Q: The target is a DUF732 domain-containing protein from an unclassified Mycoabscvirus, possibly a single domain of it: MAALASPAPAHADPVIDYTGKTAPTVCALLDSTPTFGGIAVVGQLIHNDGLTYEAAGRVIKLSIEAFCPRHVALWNRFVDSANSQTPDHTPAVPAPAPTRVA

The starting antibody Fv, numbered sequentially along each chain, is: VH: QVQLVQSGAEVKKPGASVKVSCKASGYTISYLFMGWFRQAPGQGLEWIGDILPALGVLNYNEIFKGKATMTADTSTNTAYMELSSLRSEDTAVYYCSRITLRAGFDYWGQGTLVTVSS VL: DIQMTQRPDSLSASVGDRVTMSCKSSQSFNNGKNRWQFLTWYQQKPGQPPKLLIYWEDTRDSGVPDRFSGSGSGTDFTFTISSLQPEDIATYYCQNSDFSYSTFGQGTKVEIK

A model of the two together, with the target as the first chain:
Amino acid sequence: MAALASPAPAHADPVIDYTGKTAPTVCALLDSTPTFGGIAVVGQLIHNDGLTYEAAGRVIKLSIEAFCPRHVALWNRFVDSANSQTPDHTPAVPAPAPTRVA
Amino acid sequence: QVQLVQSGAEVKKPGASVKVSCKASGYTISYLFMGWFRQAPGQGLEWIGDILPALGVLNYNEIFKGKATMTADTSTNTAYMELSSLRSEDTAVYYCSRITLRAGFDYWGQGTLVTVSS
Amino acid sequence: DIQMTQRPDSLSASVGDRVTMSCKSSQSFNNGKNRWQFLTWYQQKPGQPPKLLIYWEDTRDSGVPDRFSGSGSGTDFTFTISSLQPEDIATYYCQNSDFSYSTFGQGTKVEIK
């Protein structure tokens, strides 16, 4: 929570609003299954709420940054894997532009 | 179109078990929580638990631990809830429902009446 | 253990009336744990399963008419029907949940006078 910069409210971004409401749950799911498969399932859960796969990737990244930095290494490995290879034929959580967490 | 279709009504004697099925169509049960609820005659809703099949996550209401067992068969897109050691107070309509990350139960099965009588 | 208490247990109103009911939780939904709980409202008509109306305290589900609204925060939540219609005869439930616990209120029964 303290790691997130607190700019003036930008009320129009649905990804930020969704993340603020779901991040603790996203983090709990990653705690239970801290794997690439776990990330993919969480992405699918978010997509089933009506967000694009790109937006789901943003939600997961922001959730990790703000609520569960313990998963930063997992997330960065996932992003690196997605950027270096074409995904297989199964649905995956598309990483948006490869932005690592410092 | 999302639809949850439950198995038919059951009449059981005290001490028996019952297994209620919930077959989903219009989506794949692997990637959403499925919740189970009951409603005794004239009473409110009581949460039994929920299951996320793809991650193997199971959450039970404490009062149902050891009494209820939730499973899922992703090959038939069907969730199950088994209730053991039935008593007359277990007489209720049992519901399955799909749960989203929005914390909403957006589609419900039609309900399964389980009657426990001697 | 979170308890959800709804008031009133029942009410009777005329078509076109504004109807309001409350839901109170025994604990604040953001109590410093890593899990967040949100309040959801359901409608249940006799012989039917519950139907989702409002999630995240104040957000209507798709296809839910504008006359239904939710508000509140902390431990005190309100559900309002701005202009009661005959088809709104039902019992209304509030619910808190996260992915490891869920509790419903006892319901508020709404009848047309």

A: All structures and substitution effects here are inferred from computed predictions, not measured.

Q: What does heavy p.Arg102Tyr do?

A: It is computed to be strongly unfavorable. In the starting design, this CDR-H3 arginine lies against target Asp49, forms a salt bridge with it and hydrogen-bonds to it through the binder's backbone. The variant cannot be placed reliably on the target. Tyrosine is neutral and rigid, so it probably suits this acidic spot less than a flexible, positive side chain.

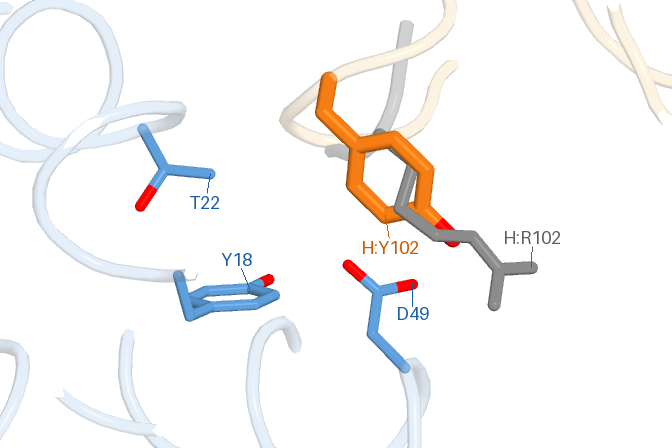
Heavy p.Arg102Tyr near target Tyr18, Thr22 and Asp49, with the old side chain gray, the new one orange and target residues blue. Throughout, dashed lines are the polar contacts of just the one model drawn; only those that persist from model to model count as bonds in the text.

Q: And heavy p.Leu101Arg with light p.Arg35Asn/p.Trp36Asp?

A: This too is computed to be strongly unfavorable, with no dependable placement. In the baseline, heavy Leu101 rests on target Leu45, light Arg35 grazes target Ala28, and light Trp36 covers target Pro24 and Phe67. Putting charges at two hydrophobic contacts is a plausible cause, though the substitutions cannot be judged separately.

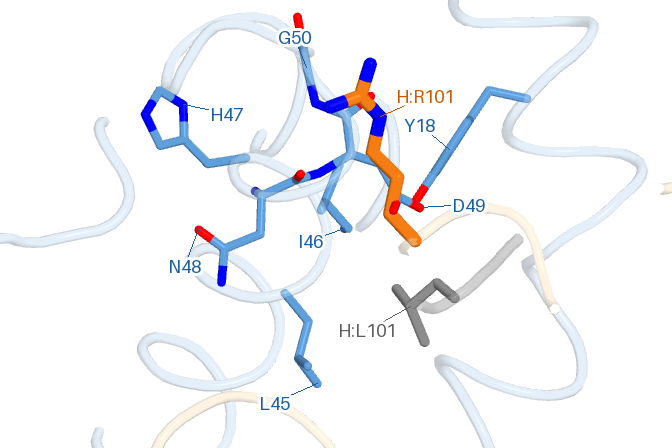
Heavy p.Leu101Arg, laid onto the earlier pose, near target Leu45, Ile46 and Asp49.

Q: What about heavy p.Leu32Tyr?

A: The substitution is computed to be favorable and becomes the baseline. Both residues at this CDR-H1 position lie against target Asn48, but a flat ring with a hydroxyl may suit that amide better than leucine does. The binder also shifts: the heavy Tyr31 backbone now hydrogen-bonds to target Asn48, and heavy Leu55 reaches target Gly38.

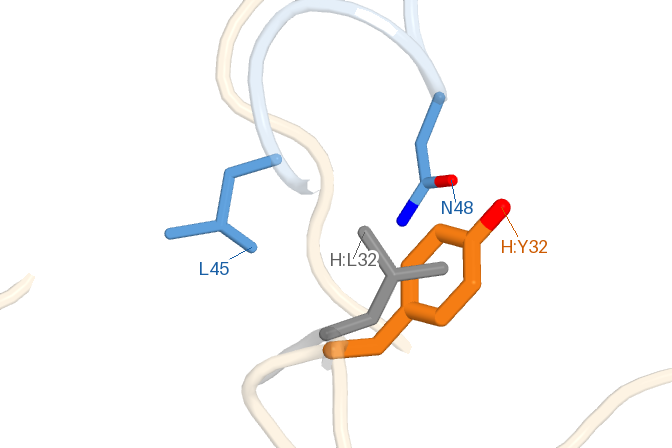
Heavy p.Leu32Tyr beside target Leu45 and Asn48.

Q: How does heavy p.Tyr31Asp/p.Tyr32Phe/p.Thr100Arg with light p.Phe38Tyr fare?

A: It is computed to be unfavorable. In a shifted pose, heavy Asp31 keeps the backbone bond to target Asn48 but loses the ring's contact with target Val41 and Gln44. Heavy Phe32 still meets target Asn48, heavy position 100 still only brushes target Asp49, and light Tyr38 adds a hydrogen bond to the target Lys21 backbone. The lost packing may outweigh that gain.

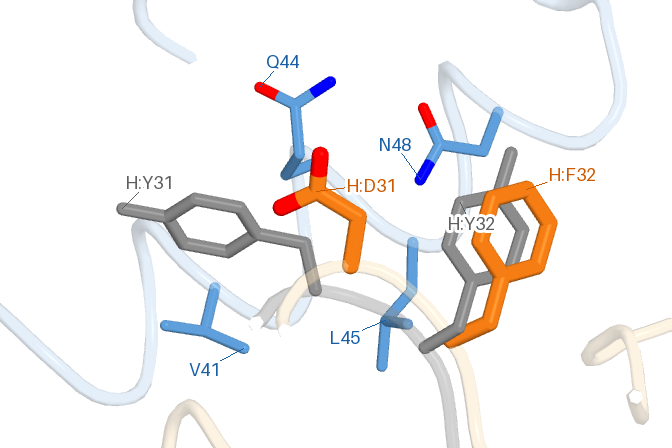
Heavy p.Tyr31Asp/p.Tyr32Phe near target Val41, Gln44 and Asn48.

Q: And light p.Phe38Tyr alone?

A: By itself it is computed to be favorable, and it joins the baseline. The CDR-L1 ring stays against target Lys21, while the added hydroxyl can hydrogen-bond to the backbone of target Gly20 and Lys21, which phenylalanine cannot do. That likely explains the gain. The pose also adjusts, and heavy Tyr31 bonds to the target Ala97 backbone.

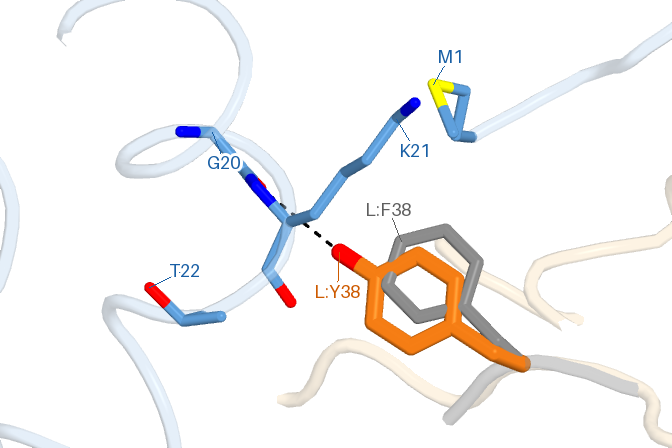
Light p.Phe38Tyr near target Gly20 and Lys21, with the old binder laid onto the new pose.

Q: What happens with heavy p.Gly56Asp?

A: It is computed to be neutral, so the baseline stands. Neither residue at this CDR-H2 position holds a contact with the target. Elsewhere, light Trp56 gains contact with target Tyr18, while heavy Tyr31 loses its bond to target Ala97 and heavy Leu101 leaves target Thr25, at no net cost.

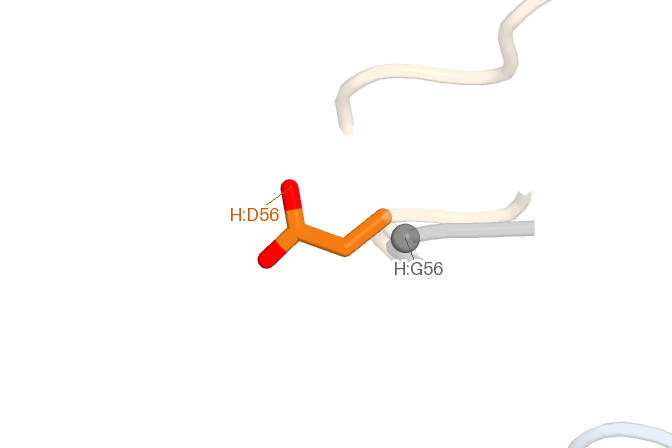
Heavy p.Gly56Asp, with no target residue close enough to be drawn.

Q: What about heavy p.Thr28Gly/p.Tyr31Trp/p.Leu55Tyr?

A: Together they are computed to be strongly unfavorable. Heavy position 28 stays off the target. Heavy Trp31 meets target Val41 and Gln44 but loses tyrosine's contacts with target Pro96, Ala97 and Thr99. Heavy Tyr55 keeps target Val41 and trades target Thr33 for Gly37, bonding to its backbone. The binder moves, parting heavy Leu52 from target Leu45 and heavy Ala54 from target Val41. The larger rings may crowd this helical surface.

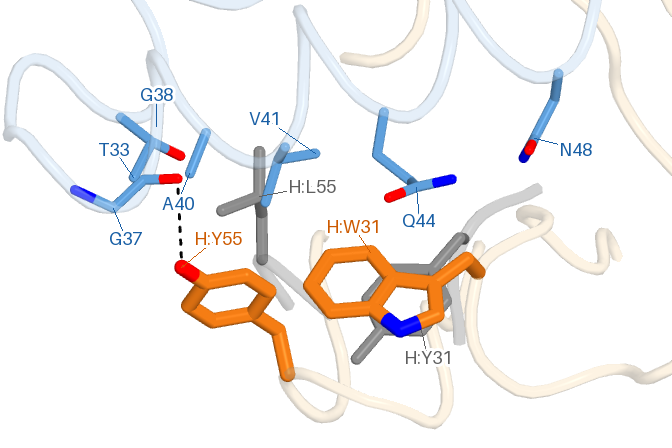
Heavy p.Tyr31Trp/p.Leu55Tyr near target Thr33, Gly37, Val41 and Gln44.

Q: And heavy p.Tyr31Trp alone?

A: That is computed to be unfavorable, though less so than the combination. Tryptophan keeps target Gln44 and the backbone bond to target Asn48 and adds target Val41, but loses the hydrogen bonds to target Ala97 and Thr99. Heavy Leu52 and Ala54 again slip from target Leu45 and Val41, suggesting that the bulkier ring alone disturbs the fit.

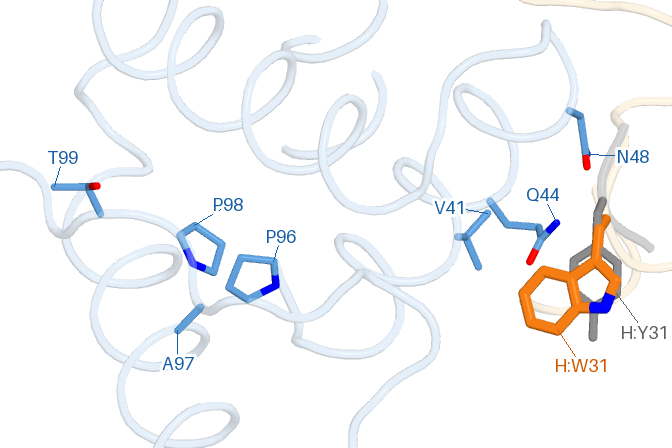
Heavy p.Tyr31Trp near target Val41, Gln44, Asn48, Ala97 and Thr99.

Q: What does heavy p.Thr100Arg do alone?

A: Its effect is computed to be neutral, and it is not kept. Like threonine, this CDR-H3 arginine only skims target Asp49 and forms no salt bridge. A nearby opposite charge apparently offers little unless it is positioned to pair.

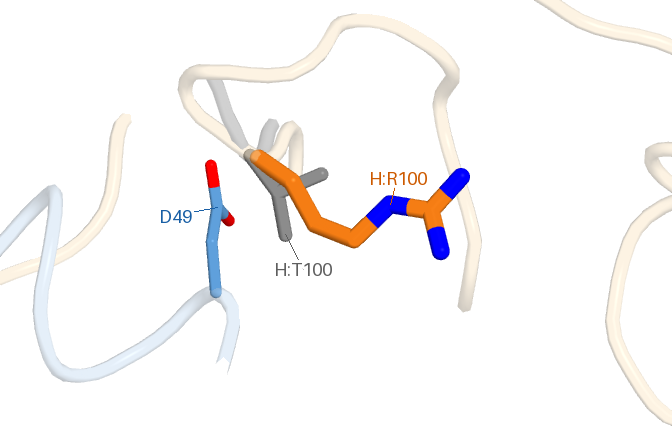
Heavy p.Thr100Arg near target Asp49.

Q: How about heavy p.Val57Ile with light p.Asn30Thr/p.Phe99Tyr?

A: The set is computed to be favorable, and all three enter the baseline. Light Tyr99 in CDR-L3 covers target Thr25, Ala28 and Leu29, as phenylalanine does. Heavy Ile57 grazes target Leu29 and Ser32, where valine grazes Ser32 and Thr33, and light position 30 stays clear of the target. These contacts do not explain the gain or single out a substitution.

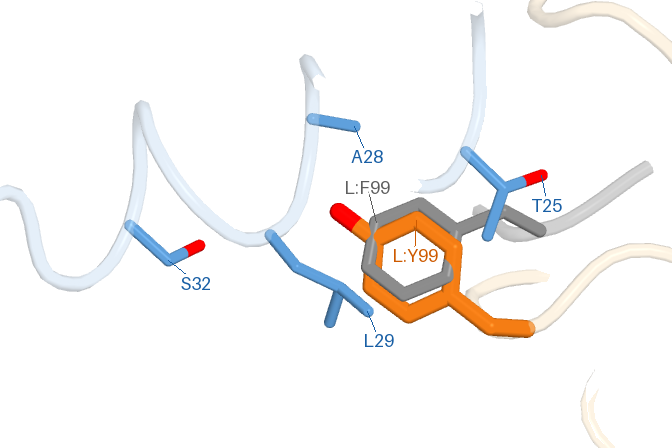
Light p.Phe99Tyr near target Thr25, Ala28, Leu29 and Ser32.

Q: What comes of heavy p.Tyr32Phe/p.Leu58Phe with light p.Tyr38Arg/p.Tyr99Gly?

A: The variant is computed to be unfavorable. Light Gly99 has no side chain to cover target Thr25, Ala28 and Leu29. Light Arg38 loses the hydrogen bond to target Lys21 and hardly reaches that like-charged residue. Heavy Phe32 keeps target Asn48, and heavy Phe58 newly meets target Ala102. Losing the light-chain rings is the likeliest cost.

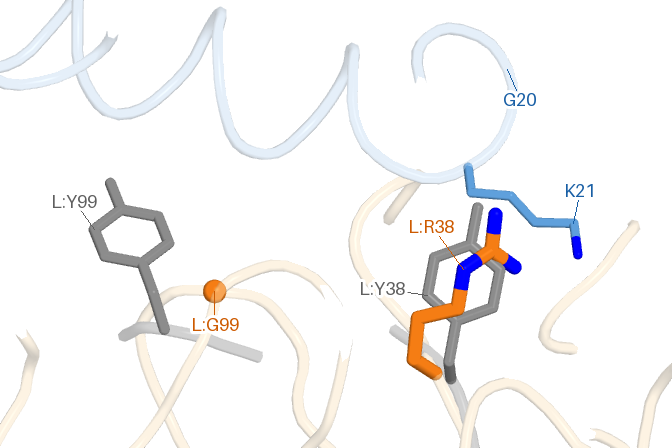
Light p.Tyr38Arg/p.Tyr99Gly with target Gly20 and Lys21, the old binder laid onto the new pose.

Q: And heavy p.Tyr32Ser/p.Phe33Tyr with light p.Asp98Asn?

A: These are computed to be strongly unfavorable. Heavy Ser32 hydrogen-bonds to target Asn48 instead of lying against it, heavy position 33 moves from target Leu29 to Leu45, and light position 98 remains out of contact. The shifted binder loses the heavy Tyr31 backbone bond to target Asn48 and the usual seats of heavy Leu52 and Ala54. New contacts, including a heavy Thr100 bond to target Asp49, apparently do not compensate.

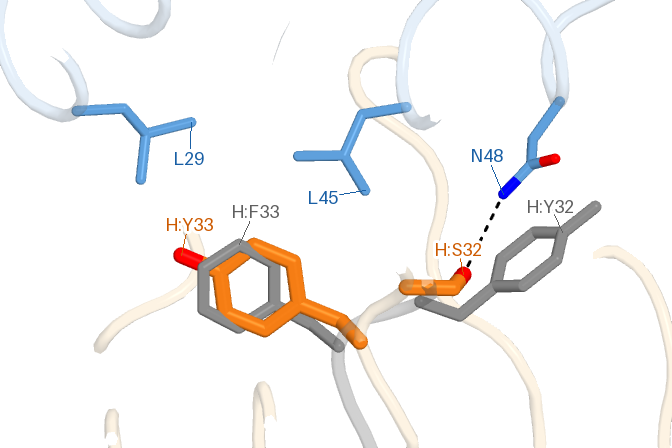
Heavy p.Tyr32Ser/p.Phe33Tyr near target Leu29, Leu45 and Asn48.

Q: What about heavy p.Tyr32Lys/p.Ile57Leu/p.Leu101Ser with light p.Tyr38Lys?

A: The result is computed to be strongly unfavorable, and its position on the target is uncertain. Besides altering the peripheral heavy Ile57, it removes the heavy-chain ring at target Asn48, the leucine at target Leu45 and the light-chain ring at target Lys21. Lysine and serine probably replace that packing poorly, but no one substitution can be blamed.

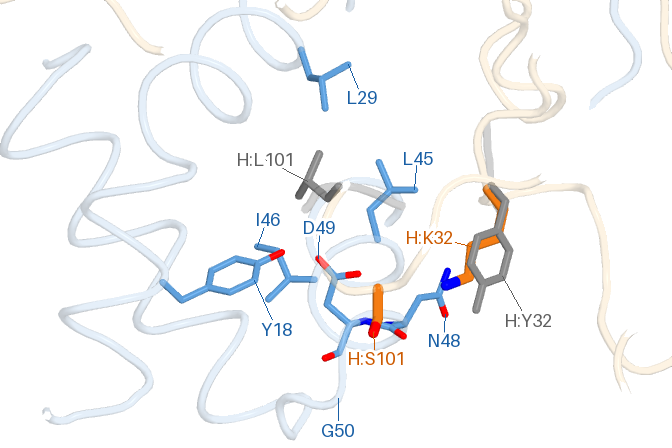
Heavy p.Tyr32Lys/p.Leu101Ser, laid onto the earlier pose, near target Leu45, Asn48 and Asp49.

Q: How does heavy p.Thr28Asn/p.Gly56Asp with light p.Asn34Ser/p.Tyr38His fare?

A: It is computed to be favorable, making it the new baseline. Only light His38 contacts the target. Like tyrosine, it offers a ring and a hydrogen-bond donor, resting on target Lys21 and bonding to its backbone. Heavy Arg102 also gains contact with target Tyr18. Heavy p.Gly56Asp is neutral alone in an earlier baseline, and the source of this gain remains unclear.

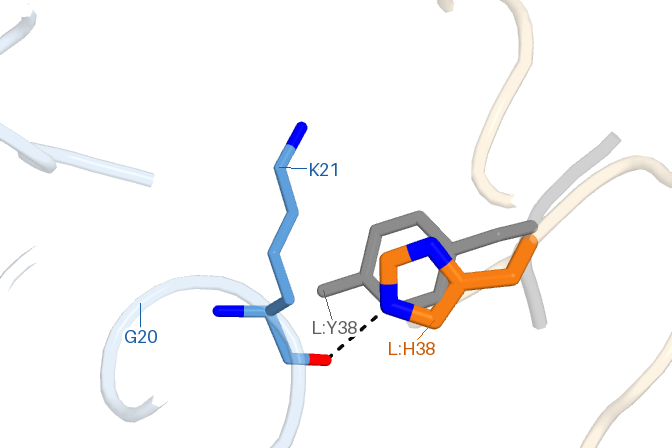
Light p.Tyr38His beside target Gly20 and Lys21.

Q: What about heavy p.Tyr27Leu/p.Arg102Met with light p.His38Tyr?

A: This combination is computed to be unfavorable. Heavy Met102 still lies against target Tyr18 and Asp49 and keeps its own backbone bond to Asp49, but loses arginine's charge and its bond to that residue's backbone. Light Tyr38 bonds to target Lys21 without resting on it, and heavy position 27 makes no contact. Either loss could matter, despite a new heavy Leu101 backbone bond to target Asp49.

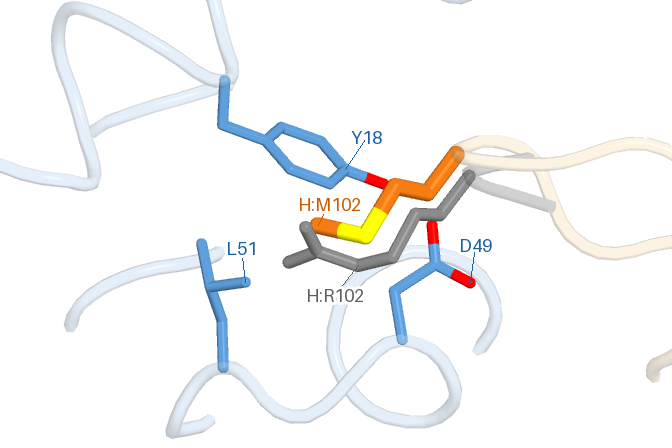
Heavy p.Arg102Met near target Tyr18, Asp49 and Leu51.

Q: And heavy p.Tyr27Trp/p.Phe33Lys/p.Ile57Phe with light p.Trp36Gly?

A: They are computed to be unfavorable. Heavy Lys33 gives up phenylalanine's contact with target Leu29, and light Gly36 only skims target Pro24, which tryptophan covers. In the shifted pose, heavy Phe57 settles against target Leu29 and Ser32, while heavy Trp27 stays away. That added contact probably cannot offset the rings removed.

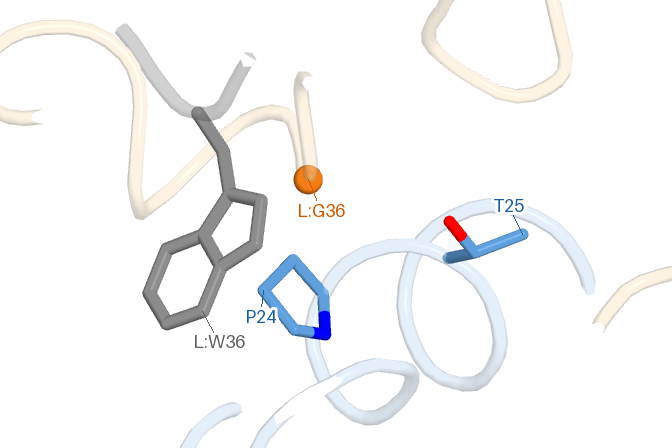
Light p.Trp36Gly near target Pro24 and Thr25, with the old binder laid onto the new pose.

Q: What does heavy p.Tyr31Asp do alone?

A: It is computed to be unfavorable. Aspartate keeps both the contact with target Gln44 and the backbone bond to target Asn48, although heavy Arg102 loses target Tyr18. The local contacts do not explain the drop. Since tryptophan also does worse here, tyrosine may offer the best-fitting size and polarity of the three.

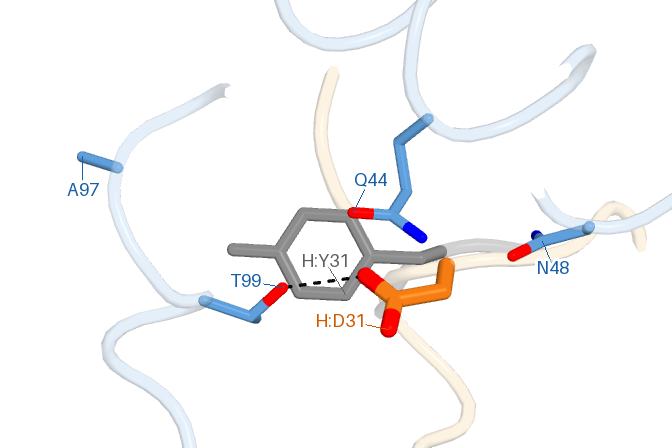
Heavy p.Tyr31Asp near target Gln44, Asn48, Ala97 and Thr99.

Q: Which design is best overall?

A: It carries heavy p.Thr28Asn/p.Leu32Tyr/p.Gly56Asp/p.Val57Ile and light p.Asn30Thr/p.Asn34Ser/p.Phe38His/p.Phe99Tyr. It is computed to be far more favorable than the start, with a confidently modelled interface.

Its sequence is: VH: QVQLVQSGAEVKKPGASVKVSCKASGYNISYYFMGWFRQAPGQGLEWIGDILPALDILNYNEIFKGKATMTADTSTNTAYMELSSLRSEDTAVYYCSRITLRAGFDYWGQGTLVTVSS VL: DIQMTQRPDSLSASVGDRVTMSCKSSQSFTNGKSRWQHLTWYQQKPGQPPKLLIYWEDTRDSGVPDRFSGSGSGTDFTFTISSLQPEDIATYYCQNSDYSYSTFGQGTKVEIK

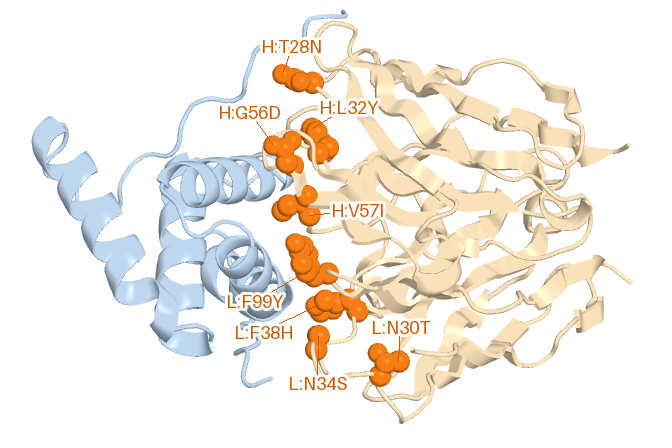
The whole final complex, with the target pale blue, the binder pale orange and side chains that differ from the start as orange spheres.

Q: What does this target want from a binder?

A: The predictions favor rings and hydrophobic side chains against its helices, supported by hydrogen bonds. On the heavy chain, the clearest preferences are Tyr31 and Tyr32 at target Gln44 and Asn48, and Arg102 at target Asp49. Heavy Phe33, Leu52, Ala54, Leu55 and Leu101 supply nonpolar contact across target Leu29, Thr33, Val41 and Leu45, though none is tested alone.

On the light chain, they favor a hydrogen-bonding ring, histidine or tyrosine, at position 38 beside target Lys21. Light Trp36 covers target Pro24, and light Trp56 meets target Tyr18 and Lys21. Light Tyr99 spans target Thr25, Ala28 and Leu29, and in the final model bonds to target Ser32.

The predictions argue against tryptophan or aspartate at heavy 31 and tyrosine at heavy 102. On the weaker evidence of combined substitutions, they also disfavor replacing the contacting rings or heavy Leu101 with charged or very small residues.